# Designing a minibinder around a phenylalanine set among arginines and lysines

The most distinctive residue at this site is a phenylalanine on the target's surface. It offers a flat, greasy face to a binder, yet its neighborhood is rich in arginine and lysine. A good partner therefore has to satisfy two kinds of chemistry at once: hydrophobic contact in the middle and charge or hydrogen bonding around it.

The target is a tetracyclin repressor-like C-terminal domain-containing protein from Burkholderiales. The binder is an 80-residue minibinder whose first two helices make most of the contact. Everything below was computed, not measured: both the structures and the verdicts on binding are a model's predictions, and no binding has been shown in a laboratory.

Target sequence: MNRKRSEKSEQTLAAIVAAGFLIARQQGLQNVSLTSVAKELNISKGGVALRVGSIDALKNMVLDEYEAFFRRTVFEPAMTAEPGLPRLDKMMHLWITGGADMHVLIGSMYGHCTFEVDPVHLPLRARLVKGFVLWQSALERTIRQAVALKHLRPDTDPEQLVFEIFGLMMSFMYAQRLSKSEHSLERAEAAYTRLLWPYRSVVA

Starting binder sequence: MEERVRRQIEAVQAIIAGLNAIQDDIEIAAYRLFSSGLSTDEIDEELNEEDAAVQAELDEALEELRELEEELEELERRSR

Predicted structure:
């Protein structure tokens, strides 16, 4: 009895979080609300509120799902590649391809971090910023490995290259939202290849 | 002489590979701590001392490798 009721409640909460995650992927984090999730699931707003407690709790559960997804589909697979340039290439390929349609969500998170003006959301912003900082650190370390392994030129500045990589990704995310262009993936991959060209080692 | 230097290079490369694996474990740990809700300061407190120590060892190993590679290149030039 209690186990069966607990399983149904857990299944309903899981459906609510999955719906919130879907809305975030399609429309951005700013469109996740108790109302939008209730509409997606065709249940009452009160039913959603009862299970998650608050919009802040729902957004944090959605970010839990995103972080788990990013870790499983981008970070951990990239870490299986050999250190240096092979790993950097895999990190970028997986990030650009995003395991499907994550670019809208990522763009909304970046916009939220850079344009947030309301201090009531400071804990959510700090969480988002930390996630970007972790990824920047992973990229910088991988670039330092690539330099040490002579895959990249000895005068490579890892912080400068990561800055340029983030500029490329911001351009890609805007292209995805503005034009919904099928070419944007191809353009992002080509841009990465060209970005790396002057950094590649000429040592035989 | 050249064979001794090549063996020394292989030994240092093995040390570097081990240090890279430790750095990988630290990065994985940082992601796990972040997923568990730790703040930036808390993650830094857990990991910065170890991360700095590993990086210092790696920097030393990379300098040793550079020196050995220069020595080998000089020896190979003399044998031409």
């Amino acid at each position: 009895m209690n186990r069966k009721r607990s399983e149904k409640s857990e299944q309903t909460l899981a459906a609510i979080v999955a719906a919130g995650f879907l809305i975030a992927r399609q429309q951005g984090l700013q469109n996740v609300s108790l109302t939008s999730v209730a509409k997606e699931l065709n249940i009452s707003k009160g039913g959603v509120a009862l299970r998650v407690g608050s919009i802040d709790a729902l957004k944090n559960m959605v970010l839990d799902e995103y972080e788990a997804f990013f870790r499983r589909t981008v970070f951990e697979p990239a870490m299986t590649a050999e250190p240096g340039l092979p790993r950097l290439d895999k990190m970028m390929h997986l990030w650009i391809t995003g395991g499907a349609d994550m670019h809208v969500l990522i763009g909304s998170m970046y916009g939220h971090c850079t344009f947030e003006v309301d201090p009531v959301h400071l804990p959510l912003r700090a969480r988002l910023v930390k996630g970007f900082v972790l990824w920047q650190s992973a990229l910088e370390r991988t670039i330092r490995q690539a330099v040490a392994l002579k895959h990249l030129r000895p005068d490579t500045d890892p912080e400068q290259l990561v800055f340029e990589i983030f500029g490329l990704m911001m351009s890609f995310m805007y292209a995805q939202r503005l034009s919904k262009s099928e070419h944007s993936l191809e353009r992002a991959e080509a841009a990465y290849t060209r970005l790396l060209w002057p950094y590649r080692s000429v040592v035989a | 002489m050249e064979e001794r230097v090549r063996r020394q290079i292989e030994a240092v490369q093995a040390i570097i590979a081990g240090l890279n694996a430790i750095q990988d474990d630290i990065e994985i740990a940082a992601y796990r701590l972040f997923s568990s809700g730790l703040s930036t300061d808390e993650i830094d407190e857990e990991l910065n001392e170890e991360d700095a120590a590993v990086q210092a060892e790696l920097d030393e190993a990379l300098e040793e490798l550079r020196e050995l590679e220069e020595e080998l290149e000089e020896l190979e030039r003399r044998s031409r």

The phenylalanine is Phe75 of the target. In the starting design, binder residues Glu27, Ile28 and Tyr31, all on helix 1, rested against it. Nearby, binder Asp24 paired with target Arg87, and binder Phe34 lay across target Glu67, Lys130, Gly131 and Leu134. On helix 2, binder Glu69 paired with target Lys150. Each design below was compared with the current lead, and only a design predicted to be better replaced it.

## Helix 1 against Phe75 and Arg71

The first design made the substitution Ile28 to Phe. Ile28 sat mid-helix with its branched side chain against target Phe75. Relative to the current lead, the predicted affinity of this binder for the target was lowered, so Ile28 stayed. The model did not settle on a reliable placement for the new ring, so its contacts can't be read. One plausible reason is size: phenylalanine is bulkier than isoleucine and may not have fitted the same space.

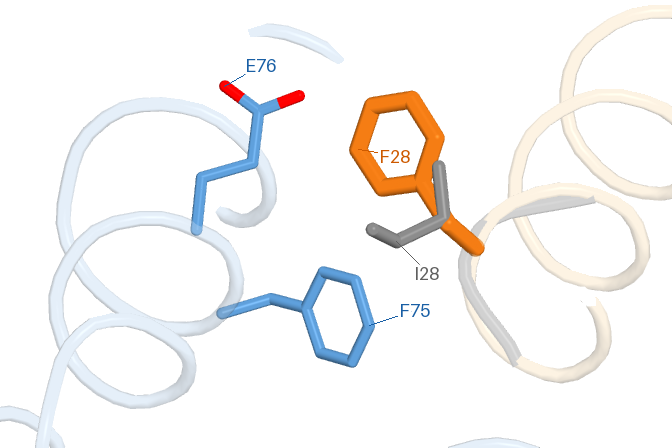
Ile28 to Phe laid onto the earlier design's pose, with the old side chain in gray, the new one in orange and target residues Phe75 and Glu76 in blue. Each close-up shows one of several predicted models, with close polar atoms joined by dashes; the text counts only contacts that most of the models share.

The next design carried two substitutions, Ala21 to Lys and Ser35 to Thr. Ala21 had no lasting contact with the target, and Ser35 only grazed target Arg71. Next to the current lead, this variant was predicted to bind the target better, and it became the new lead. Lys21 still made no lasting contact, while Thr35 lay against Glu67 and Arg71 and hydrogen-bonded to Arg71. Elsewhere, Ile28 now reached Met79, and Tyr31 met Trp135 and hydrogen-bonded to its backbone. Threonine's extra methyl group probably helped, but the two changes were made together and can't be separated.

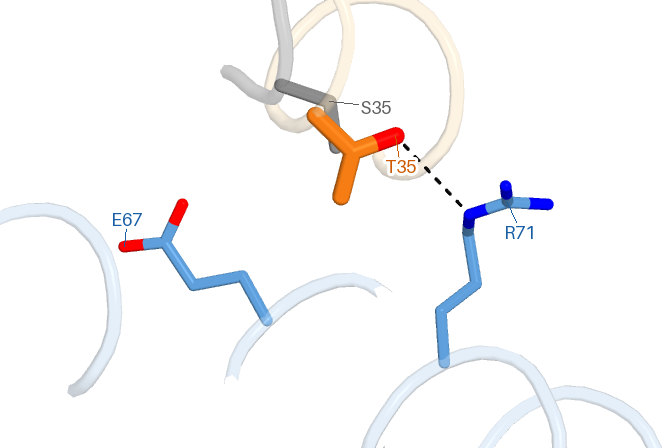
Ser35 to Thr beside target residues Glu67 and Arg71.

Arg32 came next, changed to Asn. This arginine held an ambivalent position: it lay against target Arg71, which has the same charge, while forming a salt bridge with target Glu76. With Asn32 in the sequence, affinity was predicted to be much lower, and Arg32 was kept. The model gave no dependable position for Asn32. Asparagine is shorter and uncharged, so it could not have replaced the salt bridge, which likely explains at least part of the loss.

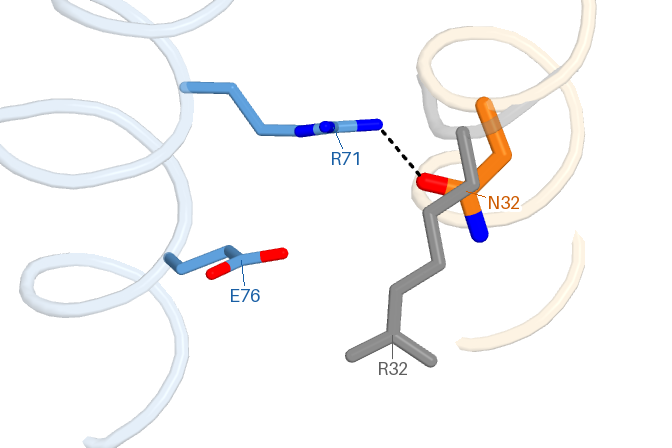
Arg32 to Asn near target residues Arg71 and Glu76.

The same position was then tested with a large aromatic, Arg32 to Tyr, putting the same Arg71 and Glu76 contacts at stake. Computed for Arg32 to Tyr: weaker binding to the target, so the lead again stood. Tyr32 made only slight contact with Arg71 and none with Glu76. Removing a neighbor of like charge from Arg71 evidently did not make up for the change, and the lost salt bridge is again the likely cost.

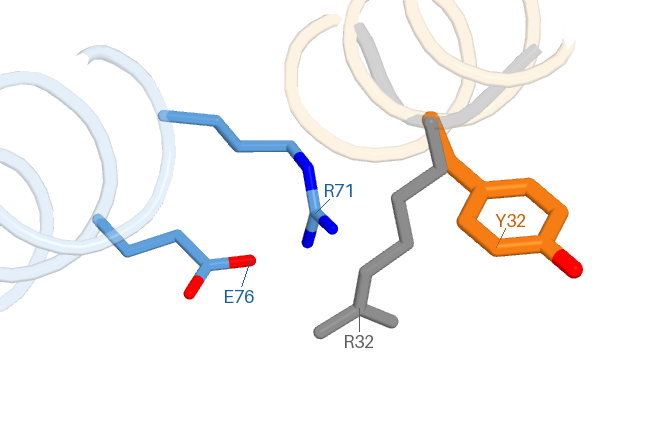
Arg32 to Tyr near target residues Arg71 and Glu76.

One residue back, Tyr31 was replaced by Leu. Tyr31 was a hub, touching target Phe70, Phe75, Leu134 and Trp135, with its side chain hydrogen-bonded to the backbone of Trp135. The Tyr31 to Leu variant was predicted to bind the target far worse, and Tyr31 remained. No trustworthy pose emerged for Leu31. Leucine is greasy, but it has neither an aromatic ring nor a hydroxyl group, and this spot appears to use both.

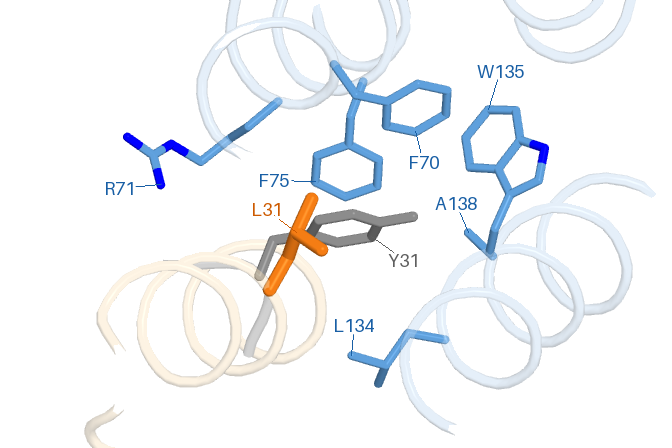
Tyr31 to Leu among target residues Phe70, Arg71, Phe75, Leu134, Trp135 and Ala138.

## The patch around Arg141

Helix 1 also passes target Arg141, where Glu27 formed a salt bridge in the current lead. The next design changed Glu27 to Gln, keeping the shape but removing the charge. In this variant, the binder's predicted hold on the target was stronger, and Gln27 was carried forward. Gln27 lay against Phe75, Ala138 and Arg141. Elsewhere, Ser39 hydrogen-bonded to Lys130 and Asp44 formed a salt bridge with it, though Tyr31 lost its contact with Phe70. A neutral polar side chain may simply be more at ease than a charged one beside Phe75 and Ala138.

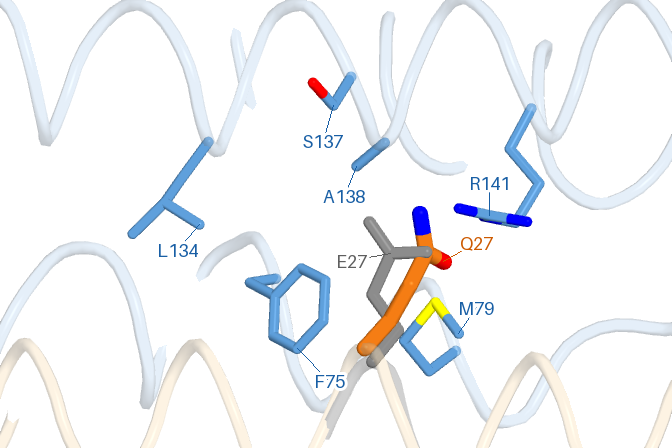
Glu27 to Gln among target residues Phe75, Met79, Leu134, Ser137, Ala138 and Arg141.

Another paired design followed: Gln23 to Arg and Thr35 to Ser. Gln23 rested against target Arg141, while Thr35 touched Glu67 and Arg71 and hydrogen-bonded to Arg71. Relative to the current lead, this binder's predicted affinity for the target was greatly lowered, and neither change was kept. Ser35 preserved all of Thr35's listed contacts. Arg23 still touched Arg141 but now brought a second positive charge beside it, and Asp24 lost its hydrogen bond to Gln145. Charge repulsion is the likelier culprit, though the pair was never split.

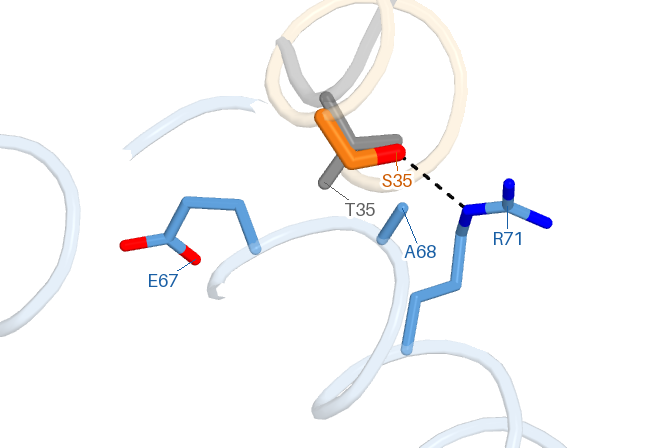
Thr35 to Ser near target residues Glu67, Ala68 and Arg71.

Ala17, near the start of helix 1, had no lasting contact with the target. The next design changed it to Ile. Next to the current lead, the Ala17 to Ile variant was predicted to bind the target worse, so Ala17 stayed. Ile17 made no lasting contact either. Farther away, Gln27 lost its contact with Arg141 and Ser39 its hydrogen bond to Lys130, while Thr40 came to rest against Lys130. The contacts do not show why a change at this distance would cause those shifts.

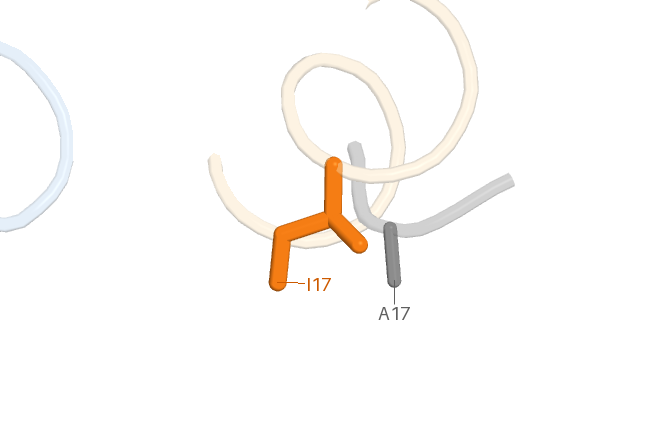
Ala17 to Ile, with no target residue close enough to be drawn.

Then Gln27, with its contacts to Phe75, Ala138 and Arg141, was changed to Leu. With Leu27 in the sequence, affinity was predicted to be lower, and Gln27 held its place. Leu27 touched Phe75, Met79 and Ala138 but no longer Arg141. Thr40 gained contact with Lys130, and Ser39 lost its hydrogen bond there. Leucine suits the greasy neighbors, but it has nothing polar to offer the arginine.

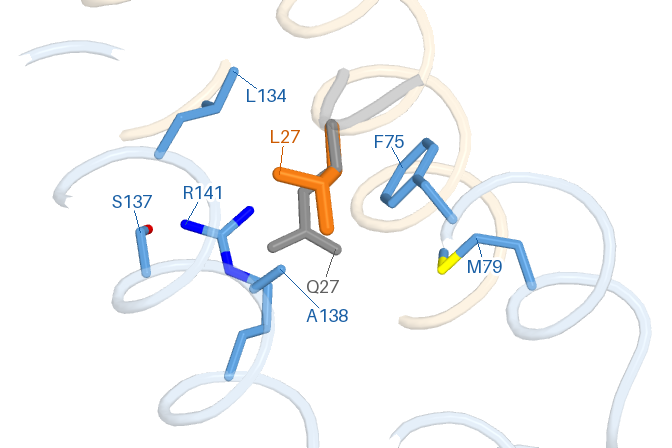
Gln27 to Leu among target residues Phe75, Met79, Leu134, Ser137, Ala138 and Arg141.

## Charged contacts at Lys150 and Arg87

On helix 2, Glu69 formed a salt bridge with target Lys150. The next design replaced it with Ile. Computed for Glu69 to Ile: weaker binding to the target, and Glu69 was retained. Ile69 made only fleeting contact with Lys150. An uncharged side chain can't pair with a lysine, so the lost salt bridge is the natural explanation.

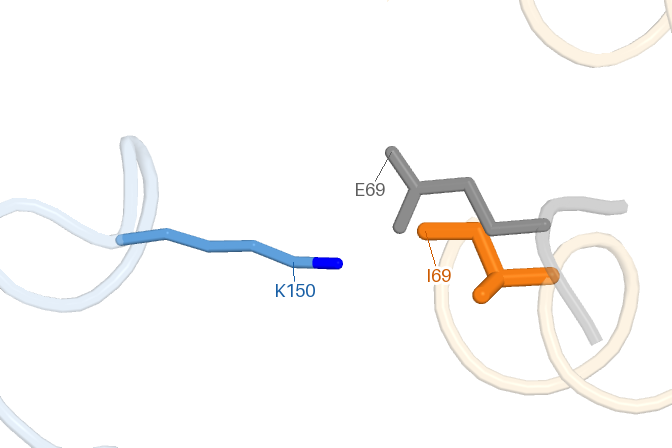
Glu69 to Ile beside target residue Lys150.

Back on helix 1, Asp24 did three jobs: it touched target Met79, formed a salt bridge with Arg87 and hydrogen-bonded to Gln145. It was changed to Ser. The Asp24 to Ser variant was predicted to bind the target far worse, and Asp24 stayed. Ser24 kept only a hydrogen bond to Arg87. Some new contacts appeared, including Asn20 against Pro83 and Gln23 hydrogen-bonded to Gln145, but Tyr31 lost both its contact with Trp135 and its hydrogen bond there. Serine is small and neutral, so it could not replace the charge pairing with Arg87.

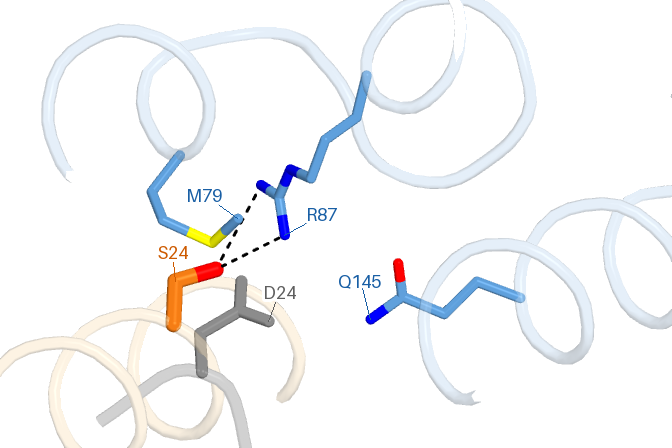
Asp24 to Ser near target residues Met79, Arg87 and Gln145.

Gln55, on helix 2, had no lasting contact with the target. It was changed to Tyr. In this variant, the binder's predicted hold on the target was much weaker, and Gln55 was kept. Tyr55 made no lasting contact. Tyr31 regained Phe70 and Thr40 met Lys130, while Gln27 lost Arg141 and Ser39 lost its hydrogen bond to Lys130. These modest exchanges do not account for so large a drop.

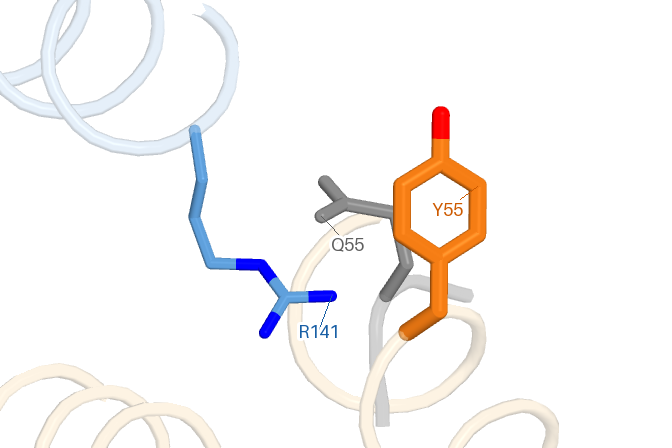
Gln55 to Tyr near target residue Arg141.

## From Pro83 and Leu149 back to Phe75

Asn20, toward the start of helix 1, did little more than brush target Gln145. The next design changed it to Phe. Relative to the current lead, this binder's predicted affinity for the target was greatly raised, and Phe20 joined the lead. The ring lay against Pro83, Gln145 and Leu149. Gln23 now hydrogen-bonded to Gln145, and the side chain of Gln27 to the backbone of Ser137. A large hydrophobic side chain probably suits Pro83 and Leu149 better than a small polar one.

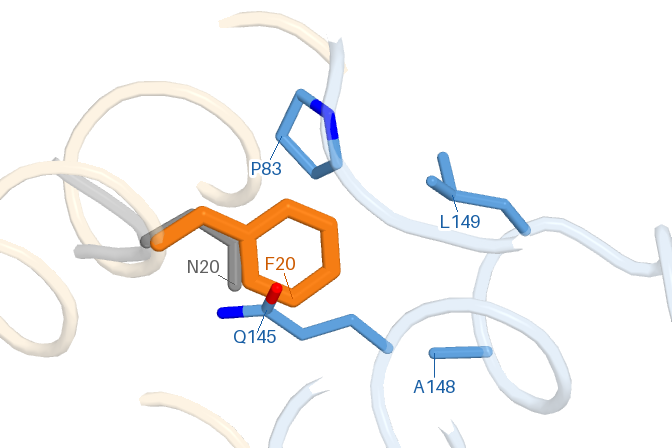
Asn20 to Phe among target residues Pro83, Gln145, Ala148 and Leu149.

Two neighboring positions then changed together: Arg32 to Lys and Phe34 to Leu. Arg32 paired with target Glu76 close to Arg71, and Phe34 covered Glu67, Lys130, Gly131 and Leu134. Next to the current lead, this double variant was predicted to bind the target worse, and both original residues stayed. Lys32 made no lasting contact, and Leu34 reached only Lys130 and Leu134. Gln27 also lost its contacts with Ser137 and Arg141, although Phe20 gained Ala148 and Gln55 hydrogen-bonded to Arg141. Lost pairing and a smaller hydrophobic surface could both have contributed, in unknown shares.

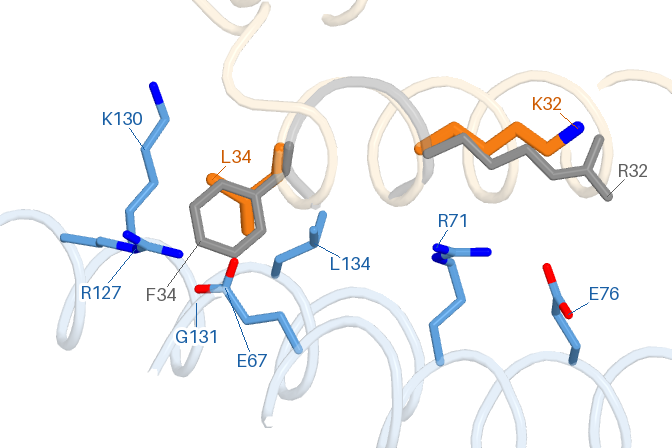
Arg32 to Lys and Phe34 to Leu among target residues Glu67, Arg71, Glu76, Arg127, Lys130, Gly131 and Leu134.

The next design returned to Ile28, which touched Phe75 and Met79, and changed it to Leu. With Leu28 in the sequence, affinity was predicted to be essentially unchanged, so the lead kept Ile28. Leu28 touched the same two residues, though Tyr31 lost its contact with Trp135. The two side chains are similar in size and greasiness, which fits the near tie.

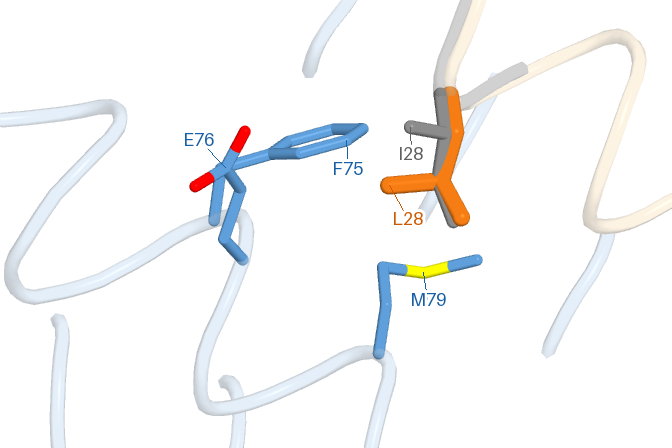
Ile28 to Leu near target residues Phe75, Glu76 and Met79.

## The whole interface

The best design overall was therefore the lead that carried Phe20, Lys21, Gln27 and Thr35. It was predicted to bind far better than the starting design.

Final binder sequence: MEERVRRQIEAVQAIIAGLFKIQDDIQIAAYRLFTSGLSTDEIDEELNEEDAAVQAELDEALEELRELEEELEELERRSR

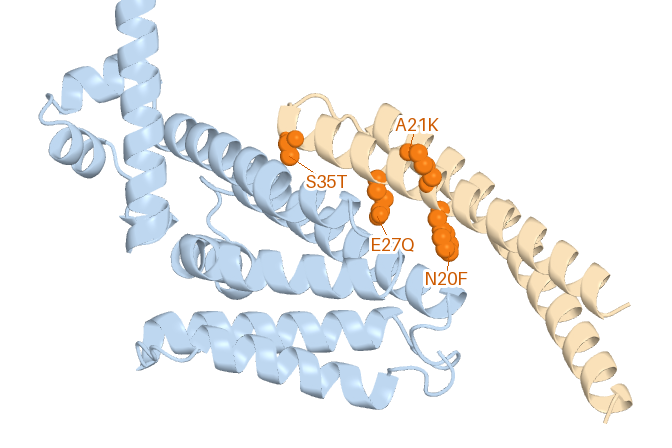
The whole final complex, with the target in pale blue, the binder in pale orange and the side chains that differ from the start as orange spheres.

## What this target wants from a binder

The predictions favor a greasy, aromatic strip along helix 1. Position 20 wants a large hydrophobic side chain against Pro83 and Leu149. Position 28 accepts isoleucine or leucine beside Phe75 and Met79, but not the bulkier phenylalanine. Position 31 favors tyrosine over leucine. Phenylalanine at 34 covers more of the target than leucine does, though that change was only tested alongside another.

Around this strip, polar groups need to match their partners. Aspartate at 24 suits Arg87, and glutamate at 69 suits Lys150. Arginine at 32 pairs with Glu76 despite the nearby Arg71; asparagine and tyrosine were both predicted to be worse there, and lysine was tried only in a pair. Position 27, between Phe75 and Arg141, favors glutamine, which is neutral yet polar, over both glutamate and leucine. Threonine at 35 looks useful beside Glu67 and Arg71, but it was never tested alone.

The predictions advise against adding positive charge near Arg141, with the caution that the arginine at 23 came with a second change. They also advise against trading a paired charge for a neutral side chain at 24, 32 or 69. Finally, positions 17 and 55 deserve care: neither touches the target steadily, yet the larger side chains tried there were predicted to weaken binding, for reasons the contacts do not reveal.